# Supplementary Note: A Three-Helix Minibinder on a DUF995 Domain-Containing Protein

## The starting complex

The target is a DUF995 domain-containing protein from *Robiginitomaculum* sp., and the binder is a 65-residue minibinder. All structures and outcomes here are computed: a structure prediction model judges each change in binding, and nothing is measured in the laboratory.

Target sequence: MKTQATLFMFTVMALPYLAYAAPPPDTQPDHTQVKGDALRAVFDNTKVLSEYRNFKGIHENGYDFTEFHHRNGTTSYTEIGAKTERGLWKIIGEDKICYTYPNTDAFTQTYCFFVYQQDKCYYNYSLNAMTIHGPRNWSLWTSRFVREGDGGSCADPVG

Starting binder sequence: RSLREILDDFADETADIDDYDDFKDALNDLLQDVRRVSPSYSRRSLASLADVANAAFGRRIRRRR

A model of the two together, with the target as the first chain:
């Protein structure tokens, strides 16, 4: 059935069932993008306590890695249970933090993120997740973190 | 299986998946399979792979509209 009028009427009338064909649009959370000098200030001389979205359900509550951002542009990156790895960090274009890990086995050695903040929780969105108007899907953050010493937490919405 | 075969199997298995929850389950299986073949991959690397896969899924779903 290829008639557009039929598809439109069926689509409108069956909105809950069309969620099976595509995920529903995310409600925009109360996230504010961090840019400019404020973006550098989030990371400079700071340890972040971070978790990856893709591994939340595999591990107990808590973070998956820490990363300390040295003022000289290097990082100390430590996944829980793994050896500390040295990286490089840099703010690019006033709106991205970019990391390079030159001595690792990976699909890529450079990772850039746009950073959004809600209270004391920060969300990293990869370049693949962005449109010119912000994240395409707000739930598809790569990682989220708190700054050590801020007393913040990253709580899921209810459920 | 090789990494190529794992990725090819994922593409074949997900080609007709339009429900994100089903896609997410298949993606989690992909990440486990990649880790089994290459246990030295960090969580950082696997998260990057997942971002690429999610972006490709989103593009495919948008093209069907």
């Amino acid at each position: 059935m290829k008639t557009q009028a039929t598809l439109f009427m069926f689509t409108v009338m069956a909105l809950p069932y069309l969620a099976y064909a595509a995920p529903p649009p995310d409600t925009q959370p109360d996230h504010t993008q961090v840019k400019g000098d404020a973006l550098r200030a989030v990371f400079d001389n700071t340890k972040v306590l971070s978790e990856y979205r893709n591994f939340k359900g595999i591990h107990e509550n808590g973070y998956d890695f820490t990363e300390f951002h040295h003022r000289n542009g290097t990082t100390s990156y430590t996944e829980i249970g793994a050896k500390t790895e040295r990286g490089l960090w840099k703010i690019i274009g006033e709106d991205k933090i970019c990391y390079t890990y030159p001595n690792t086995d990976a699909f890529t050695q450079t990772y850039c993120f746009f950073v959004y903040q809600q209270d004391k929780c920060y969300y990293n969105y990869s370049l693949n997740a962005m449109t010119i108007h912000g994240p395409r899907n707000w739930s598809l953050w790569t990682s989220r973190f708190v700054r050590e010493g801020d007393g913040g937490s990253c709580a899921d919405p209810v459920g | 299986r090789s990494l190529r075969e794992i990725l090819d199997d994922f593409a074949d298995e997900t080609a007709d998946i339009d429900d994100y929850d089903d896609f997410k389950d298949a993606l989690n299986d992909l990440l486990q399979d990649v880790r089994r073949v290459s246990p030295s991959y960090s969580r950082r690397s696997l998260a990057s792979l997942a971002d690429v896969a999610n972006a490709a899924f989103g593009r495919r779903i948008r093209r069907r509209r």

In the predicted starting complex, binder helix 3 supplies most of the contacts. Binder Arg43 packs among target Tyr52, Phe55, Asp64 and Glu79, and pairs its charge with Glu79. Neighboring Arg44 lies against target Tyr52, Tyr77, Tyr101 and Tyr111 and forms a salt bridge with Glu85. Further along, binder Asp51 forms a salt bridge with target Arg53 and a hydrogen bond to Thr142. Helix 2 contributes less, mainly Leu31 against target Asn54, while Tyr41, in the loop between these helices, packs on target Asp105, Ala106 and Phe107.

Each variant is compared with the template, the best design so far.

## Helix 3 and the loop before it

The first variant, Ser48Ala/Leu49Phe, is neither favored nor disfavored by the calculation, so the template stays. Ala48 still packs on target Tyr111, but Phe49 loses Leu49's contact with target Phe107. The pose shifts, and binder Asn28 gains a hydrogen bond to target Asn54 while Tyr41 loses packing on Asp105 and Phe107. These gains and losses may roughly cancel.

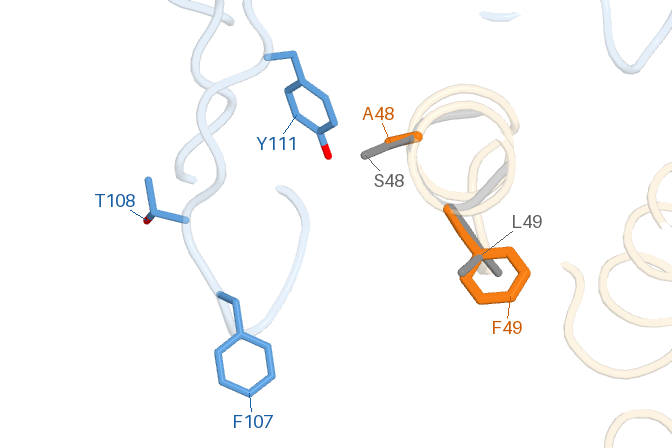
Ser48Ala/Leu49Phe, with old side chains gray, new ones orange, and target Phe107, Thr108 and Tyr111 blue. In every panel, a dashed line is a polar contact in that particular model; only those that persist from model to model count as bonds in the text.

Ser42His/Asp51His/Asn54Met is strongly disfavored by the calculation, and the template is kept. In the template, Ser42 and Asn54 make only slight contact, with target Glu79 and Arg53 respectively, whereas Asp51 pairs with Arg53. Loss of that negative charge is a likely contributor, though the model places this variant too uncertainly to compare contacts.

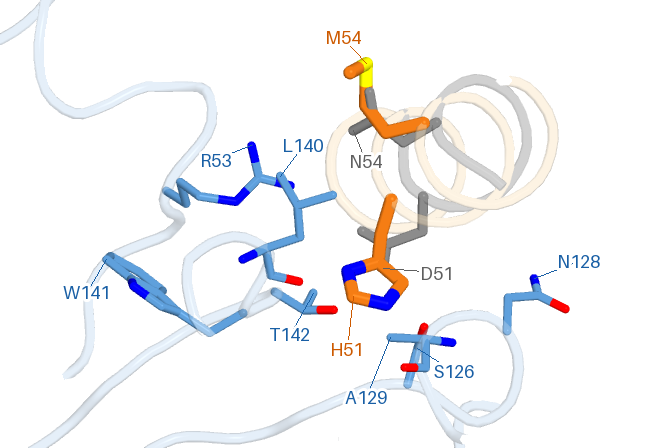
Asp51His and Asn54Met beside target Arg53, Ser126, Asn128, Ala129, Leu140, Trp141 and Thr142.

With Arg43His/Arg44Val, the calculation again strongly disfavors the change, and the template stands. Valine cannot replace the charge that Arg44 offers target Glu85, which probably matters. The share due to His43 is unknown, and no reliable pose shows what becomes of either site.

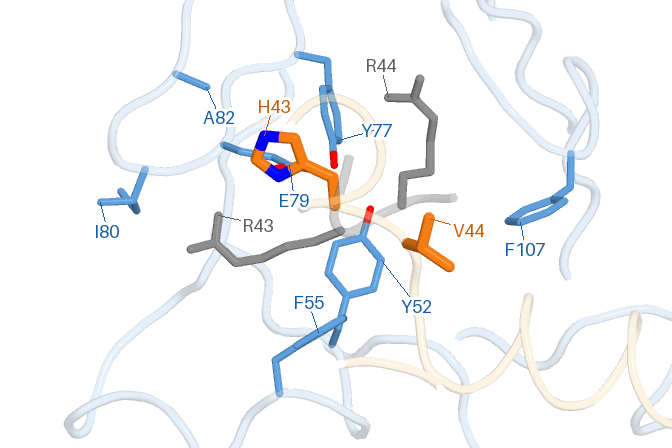
Arg43His and Arg44Val near target Tyr52, Phe55, Tyr77, Glu79, Ile80, Ala82 and Phe107.

Arg44Met/Ser45Glu is also strongly disfavored, leaving the template as it was. Methionine is long but uncharged, so it too would forfeit the salt bridge with target Glu85. Ser45 packs on target Ala106 and Phe107 in the template; the effect of Glu45 cannot be separated here, as the predicted placement is unreliable.

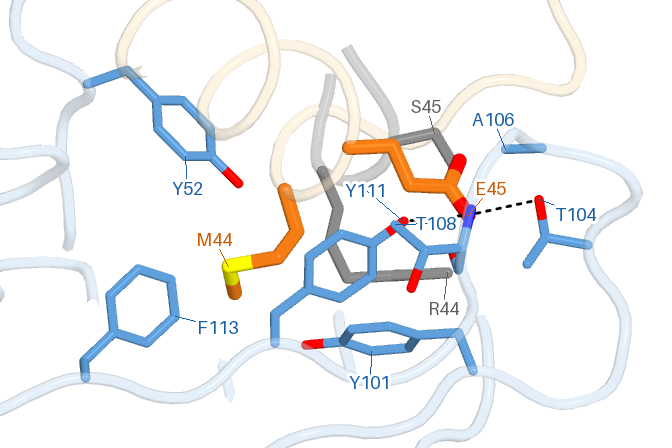
Arg44Met and Ser45Glu near target Tyr52, Tyr101, Thr104, Ala106, Thr108, Tyr111 and Phe113.

The calculation strongly disfavors Asp19Trp/Tyr41His/Asp51Thr, and the template does not change. Asp19 only grazes target Ala19 and Tyr20, but Tyr41 packs on the Asp105–Phe107 stretch and Asp51 pairs with Arg53. Threonine has no charge for that pairing, a plausible part of the loss; the model offers no dependable pose to settle the rest.

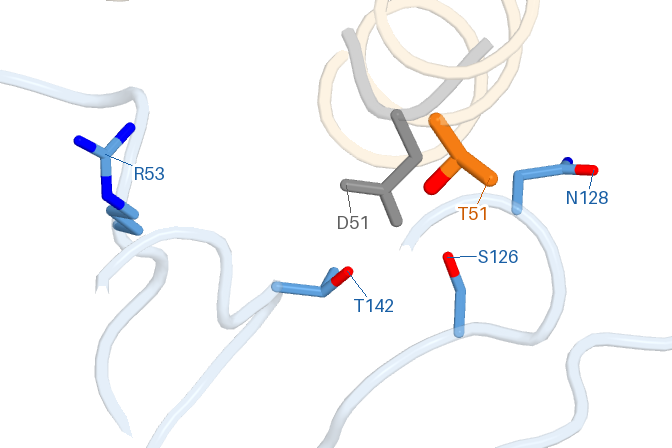
Asp51Thr near target Arg53, Ser126, Asn128 and Thr142.

Asp51Thr/Phe57Ala meets the same result, strongly disfavored, and is not carried forward. Phe57 has no steady target contact in the template, so the missing charge opposite target Arg53 is the more visible explanation. Phe57 could still matter within the binder itself, and the uncertain pose cannot exclude that.

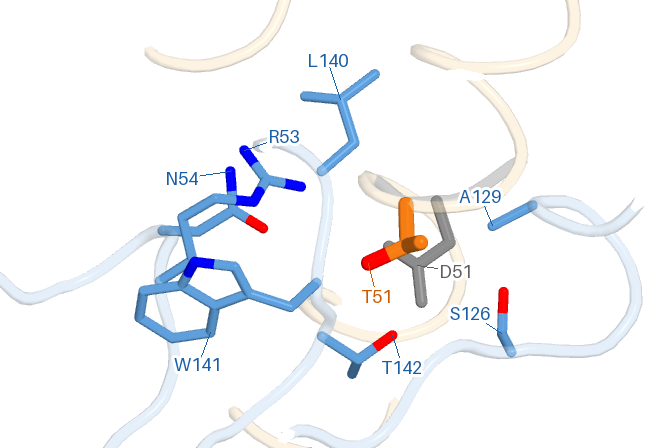
Asp51Thr near target Arg53, Asn54, Ser126, Ala129, Leu140, Trp141 and Thr142.

## Helix 2 and the target's Arg53–Lys56 loop

Leu3Tyr/Leu31Trp is strongly disfavored by the calculation, so the template remains. Leu3, on helix 1, lightly touches target Phe107, and Leu31 packs on target Asn54. Both replacements are larger and may fit poorly, but without a trustworthy pose neither can be singled out.

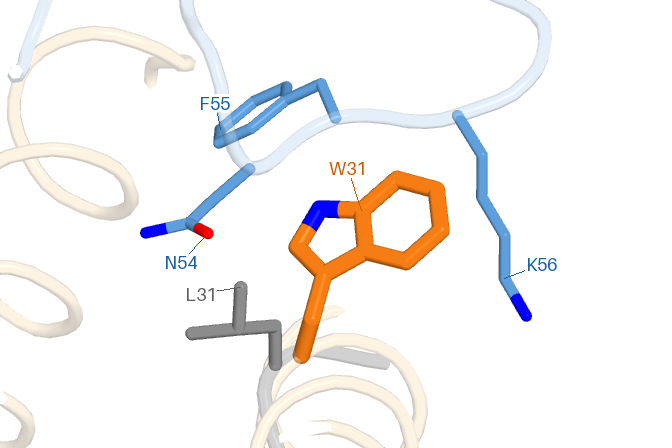
Leu31Trp near target Asn54, Phe55 and Lys56.

Lys24Asp/Gln32Arg is favored by the calculation and becomes the new template. Lys24 and Gln32 make no steady target contact beforehand. Asp24 now forms a salt bridge with target Arg53 and packs on Leu140, while Arg32 lightly touches Asn54, Phe55 and Ile58. Placing a negative charge opposite Arg53 probably helps, although the two mutations are not tested apart.

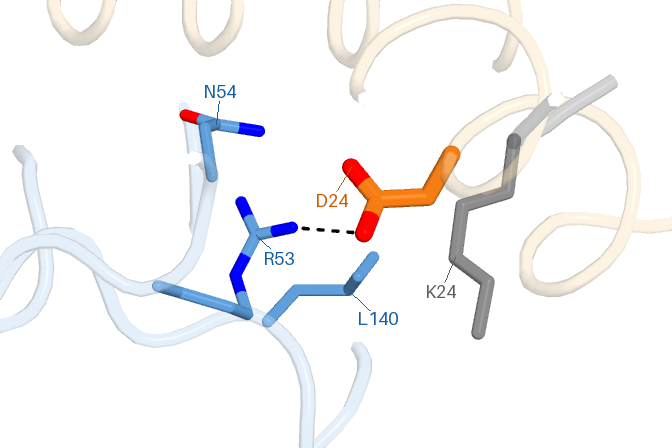
Lys24Asp near target Arg53, Asn54 and Leu140.

Tyr20Phe/Asn28Tyr/Ser40Glu leaves the prediction essentially unchanged, and the template is retained. Phe20 keeps its packing on target Leu140 but loses Arg136. Tyr28 gives up Asn28's hydrogen bond to target Asn54 and spreads over Asn54, Phe55 and Lys56. Glu40, like Ser40, has no steady contact. The wider packing may be offset by the loss of the Asp51–Arg53 salt bridge elsewhere.

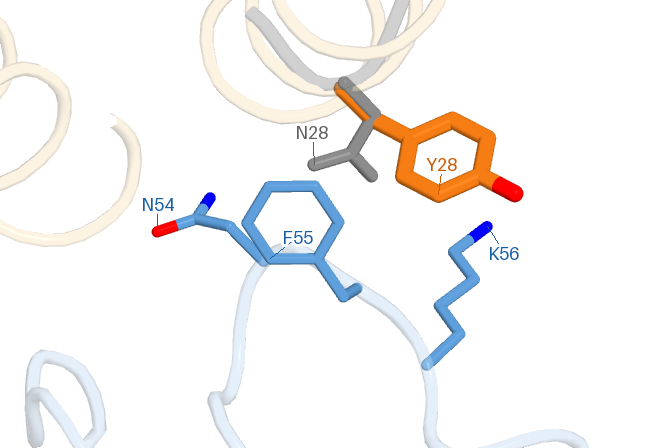
Asn28Tyr near target Asn54, Phe55 and Lys56.

## Along helix 3 and its neighbors

Ala47Leu/Asp51Arg is strongly disfavored by the calculation, and the template is unchanged. Ala47 packs on target Tyr52, while Asp51 pairs with target Arg53 and packs on Ser126 and Thr142. Arg51 would set positive charge against positive charge, a likely problem. Whether the bulkier Leu47 also hurts is unclear, since the predicted pose is not reliable.

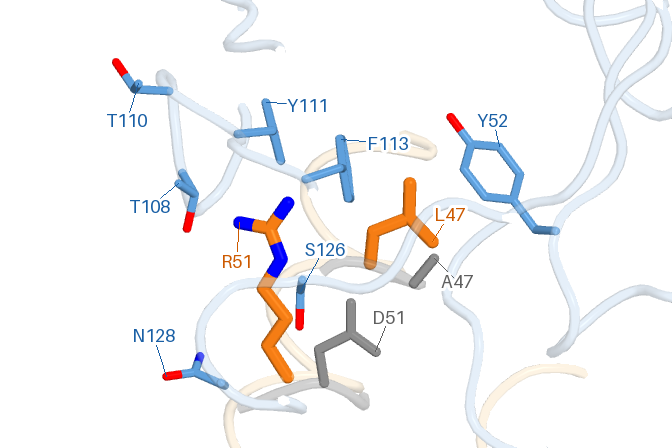
Ala47Leu and Asp51Arg near target Tyr52, Thr108, Thr110, Tyr111, Phe113, Ser126 and Asn128.

Tyr41Lys/Leu46Ile/Ala55Tyr is disfavored, though less severely, and the template stays. Tyr41 has no steady contact in this template; Lys41 packs on target Asp105, Ala106 and Phe107 and forms a salt bridge with Asp105. Ile46 adds Phe107 to Leu46's packing on Phe55, and Tyr55 keeps Ala55's contact with Asn128. Yet the shifted pose loses two salt bridges, Arg44 with Glu85 and Asp51 with Arg53, which may outweigh these gains.

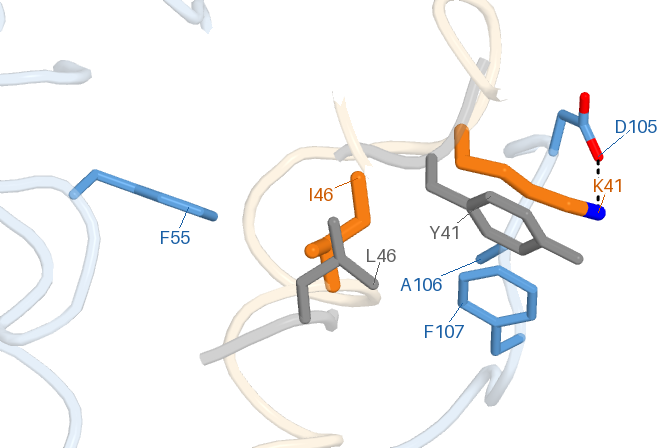
Tyr41Lys and Leu46Ile near target Phe55, Asp105, Ala106 and Phe107.

Ser2Thr/Ser42Thr/Asn54Ile is favored by the calculation and becomes the template. Residue 2 has no steady target contact before or after. Thr42 grazes target Glu85 as well as Glu79, and Ile54 touches Leu140 as well as Arg53. Nonpolar Ile54 suits Leu140, but the pose also shifts, giving Arg32 a hydrogen bond to the backbone of target Lys56, so the credit cannot be assigned to one mutation.

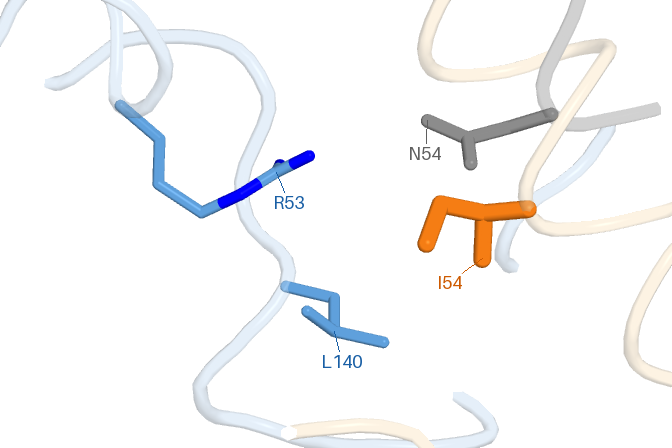
Asn54Ile near target Arg53 and Leu140.

For Val34Asp/Val52Leu/Ala55Lys, the calculation shows no meaningful preference, and the template is kept. Residue 34 makes no steady contact in either form. Leu52 gains packing on target Phe107, and Lys55 still packs on Asn128. In the shifted pose, Arg44 loses a salt bridge with target Asp105 and Asn28 loses its packing on Asn54, which may balance the gain.

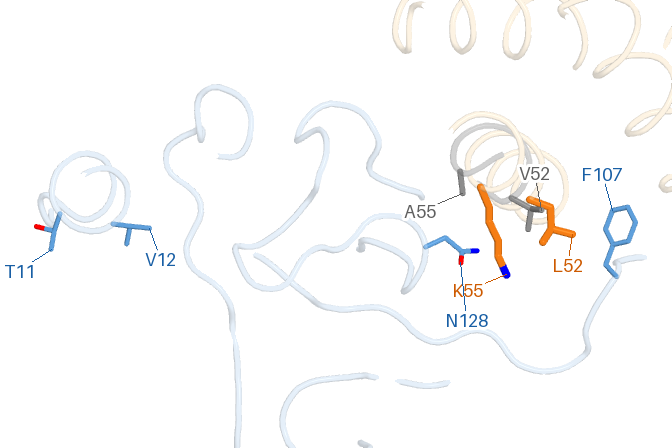
Val52Leu and Ala55Lys near target Thr11, Val12, Phe107 and Asn128.

## Helix 2 and helix 3 together

Asp24Ser/Arg59Glu is disfavored by the calculation, and the template remains. Ser24 forms a hydrogen bond to target Arg53 but loses Asp24's salt bridge and its packing on Leu140. Arg32 also loses its packing on Phe55 and its hydrogen bond to the Lys56 backbone. Residue 59 has no steady target contact in either form, so the lost charge at position 24 is the likelier cause.

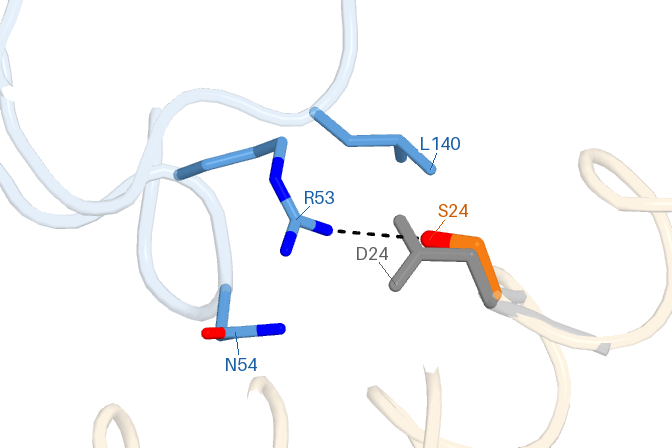
Asp24Ser near target Arg53, Asn54 and Leu140.

Leu7Met/Ser45Glu/Arg59Leu scarcely alters the prediction, and the template stands. Met7 loses Leu7's packing on target Leu7, and residue 59 again makes no steady contact. Glu45 gains a hydrogen bond to the backbone of target Ala106, but sits close to the like charge of Asp105. That repulsion may cancel the benefit.

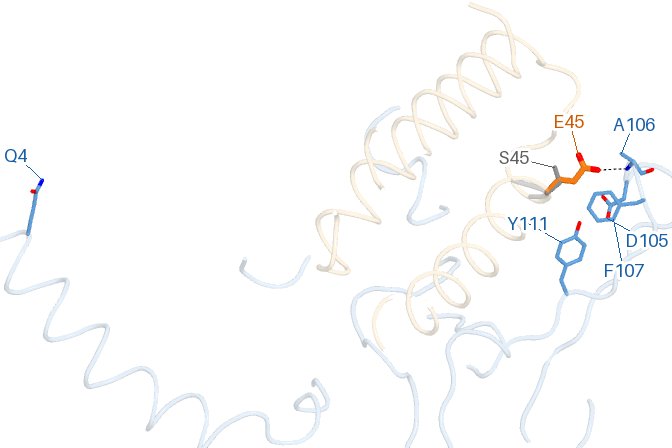
Ser45Glu near target Gln4, Asp105, Ala106, Phe107 and Tyr111.

Asn28Thr/Arg43Leu is favored by the calculation and becomes the template. Thr28 preserves both the hydrogen bond and the packing on target Asn54. Leu43 gives up Arg43's salt bridge with Glu79 but keeps its packing on Tyr52, Phe55, Asp64 and Glu79, along with the backbone hydrogen bond to Glu79. A nonpolar side chain suits the two aromatic residues, a possible reason for the gain. Asp21 and Asp24 also acquire hydrogen bonds, to target Ser139 and Asn54.

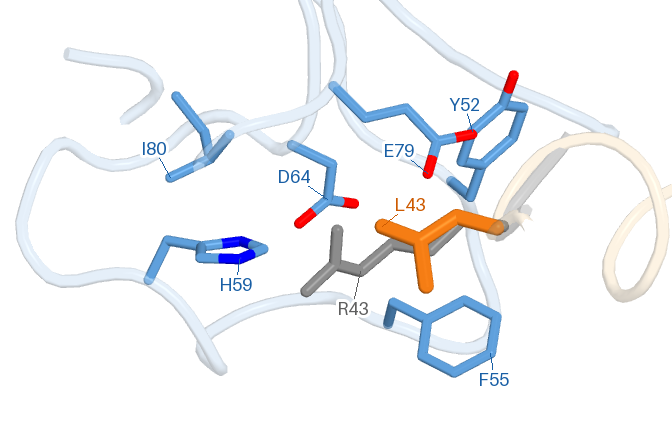
Arg43Leu near target Tyr52, Phe55, His59, Asp64, Glu79 and Ile80.

## The final complex

This last template is the best design overall, strongly favored over the start by the calculation. It carries Ser2Thr, Lys24Asp, Asn28Thr, Gln32Arg, Ser42Thr, Arg43Leu and Asn54Ile.

Final binder sequence: RTLREILDDFADETADIDDYDDFDDALTDLLRDVRRVSPSYTLRSLASLADVAIAAFGRRIRRRR

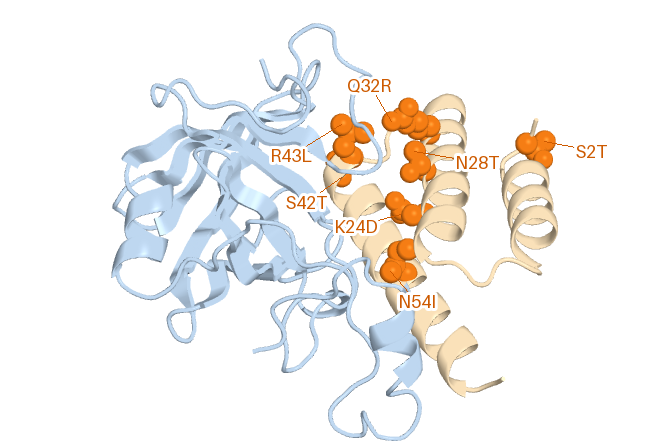
The whole final complex, with the target pale blue, the binder pale orange and the side chains that differ from the start shown as orange spheres.

## What this target wants from a binder

The predictions favor acidic side chains facing target Arg53. Asp51 is the clearest case: histidine, threonine and arginine all accompany strongly disfavored results, though always alongside other mutations. Asp24 adds a second negative charge, and its replacement by serine, paired with a change at a non-contacting position, is disfavored.

Position 44 appears to need a long, positively charged side chain that can lie among target tyrosines and reach Glu85. Valine and methionine both coincide with large predicted losses, again in combined variants. Position 43 next to it tolerates leucine, which packs on Tyr52 and Phe55 without a charge.

On helix 2, the predictions favor a small polar residue at 28, beside target Asn54, and arginine at 32, which reaches Phe55 and the loop backbone. Isoleucine at 54 is compatible with Leu140. These preferences come from grouped mutations and remain tentative.

The predictions advise against removing the charge at 44 or 51, and against placing positive charge near Arg53. They also urge caution with added bulk at 31 or 47, where the evidence is confounded. A new contact is no guarantee of a better prediction: Lys41 and Glu45 both gain contacts at target Asp105–Phe107, yet neither variant improves on its template.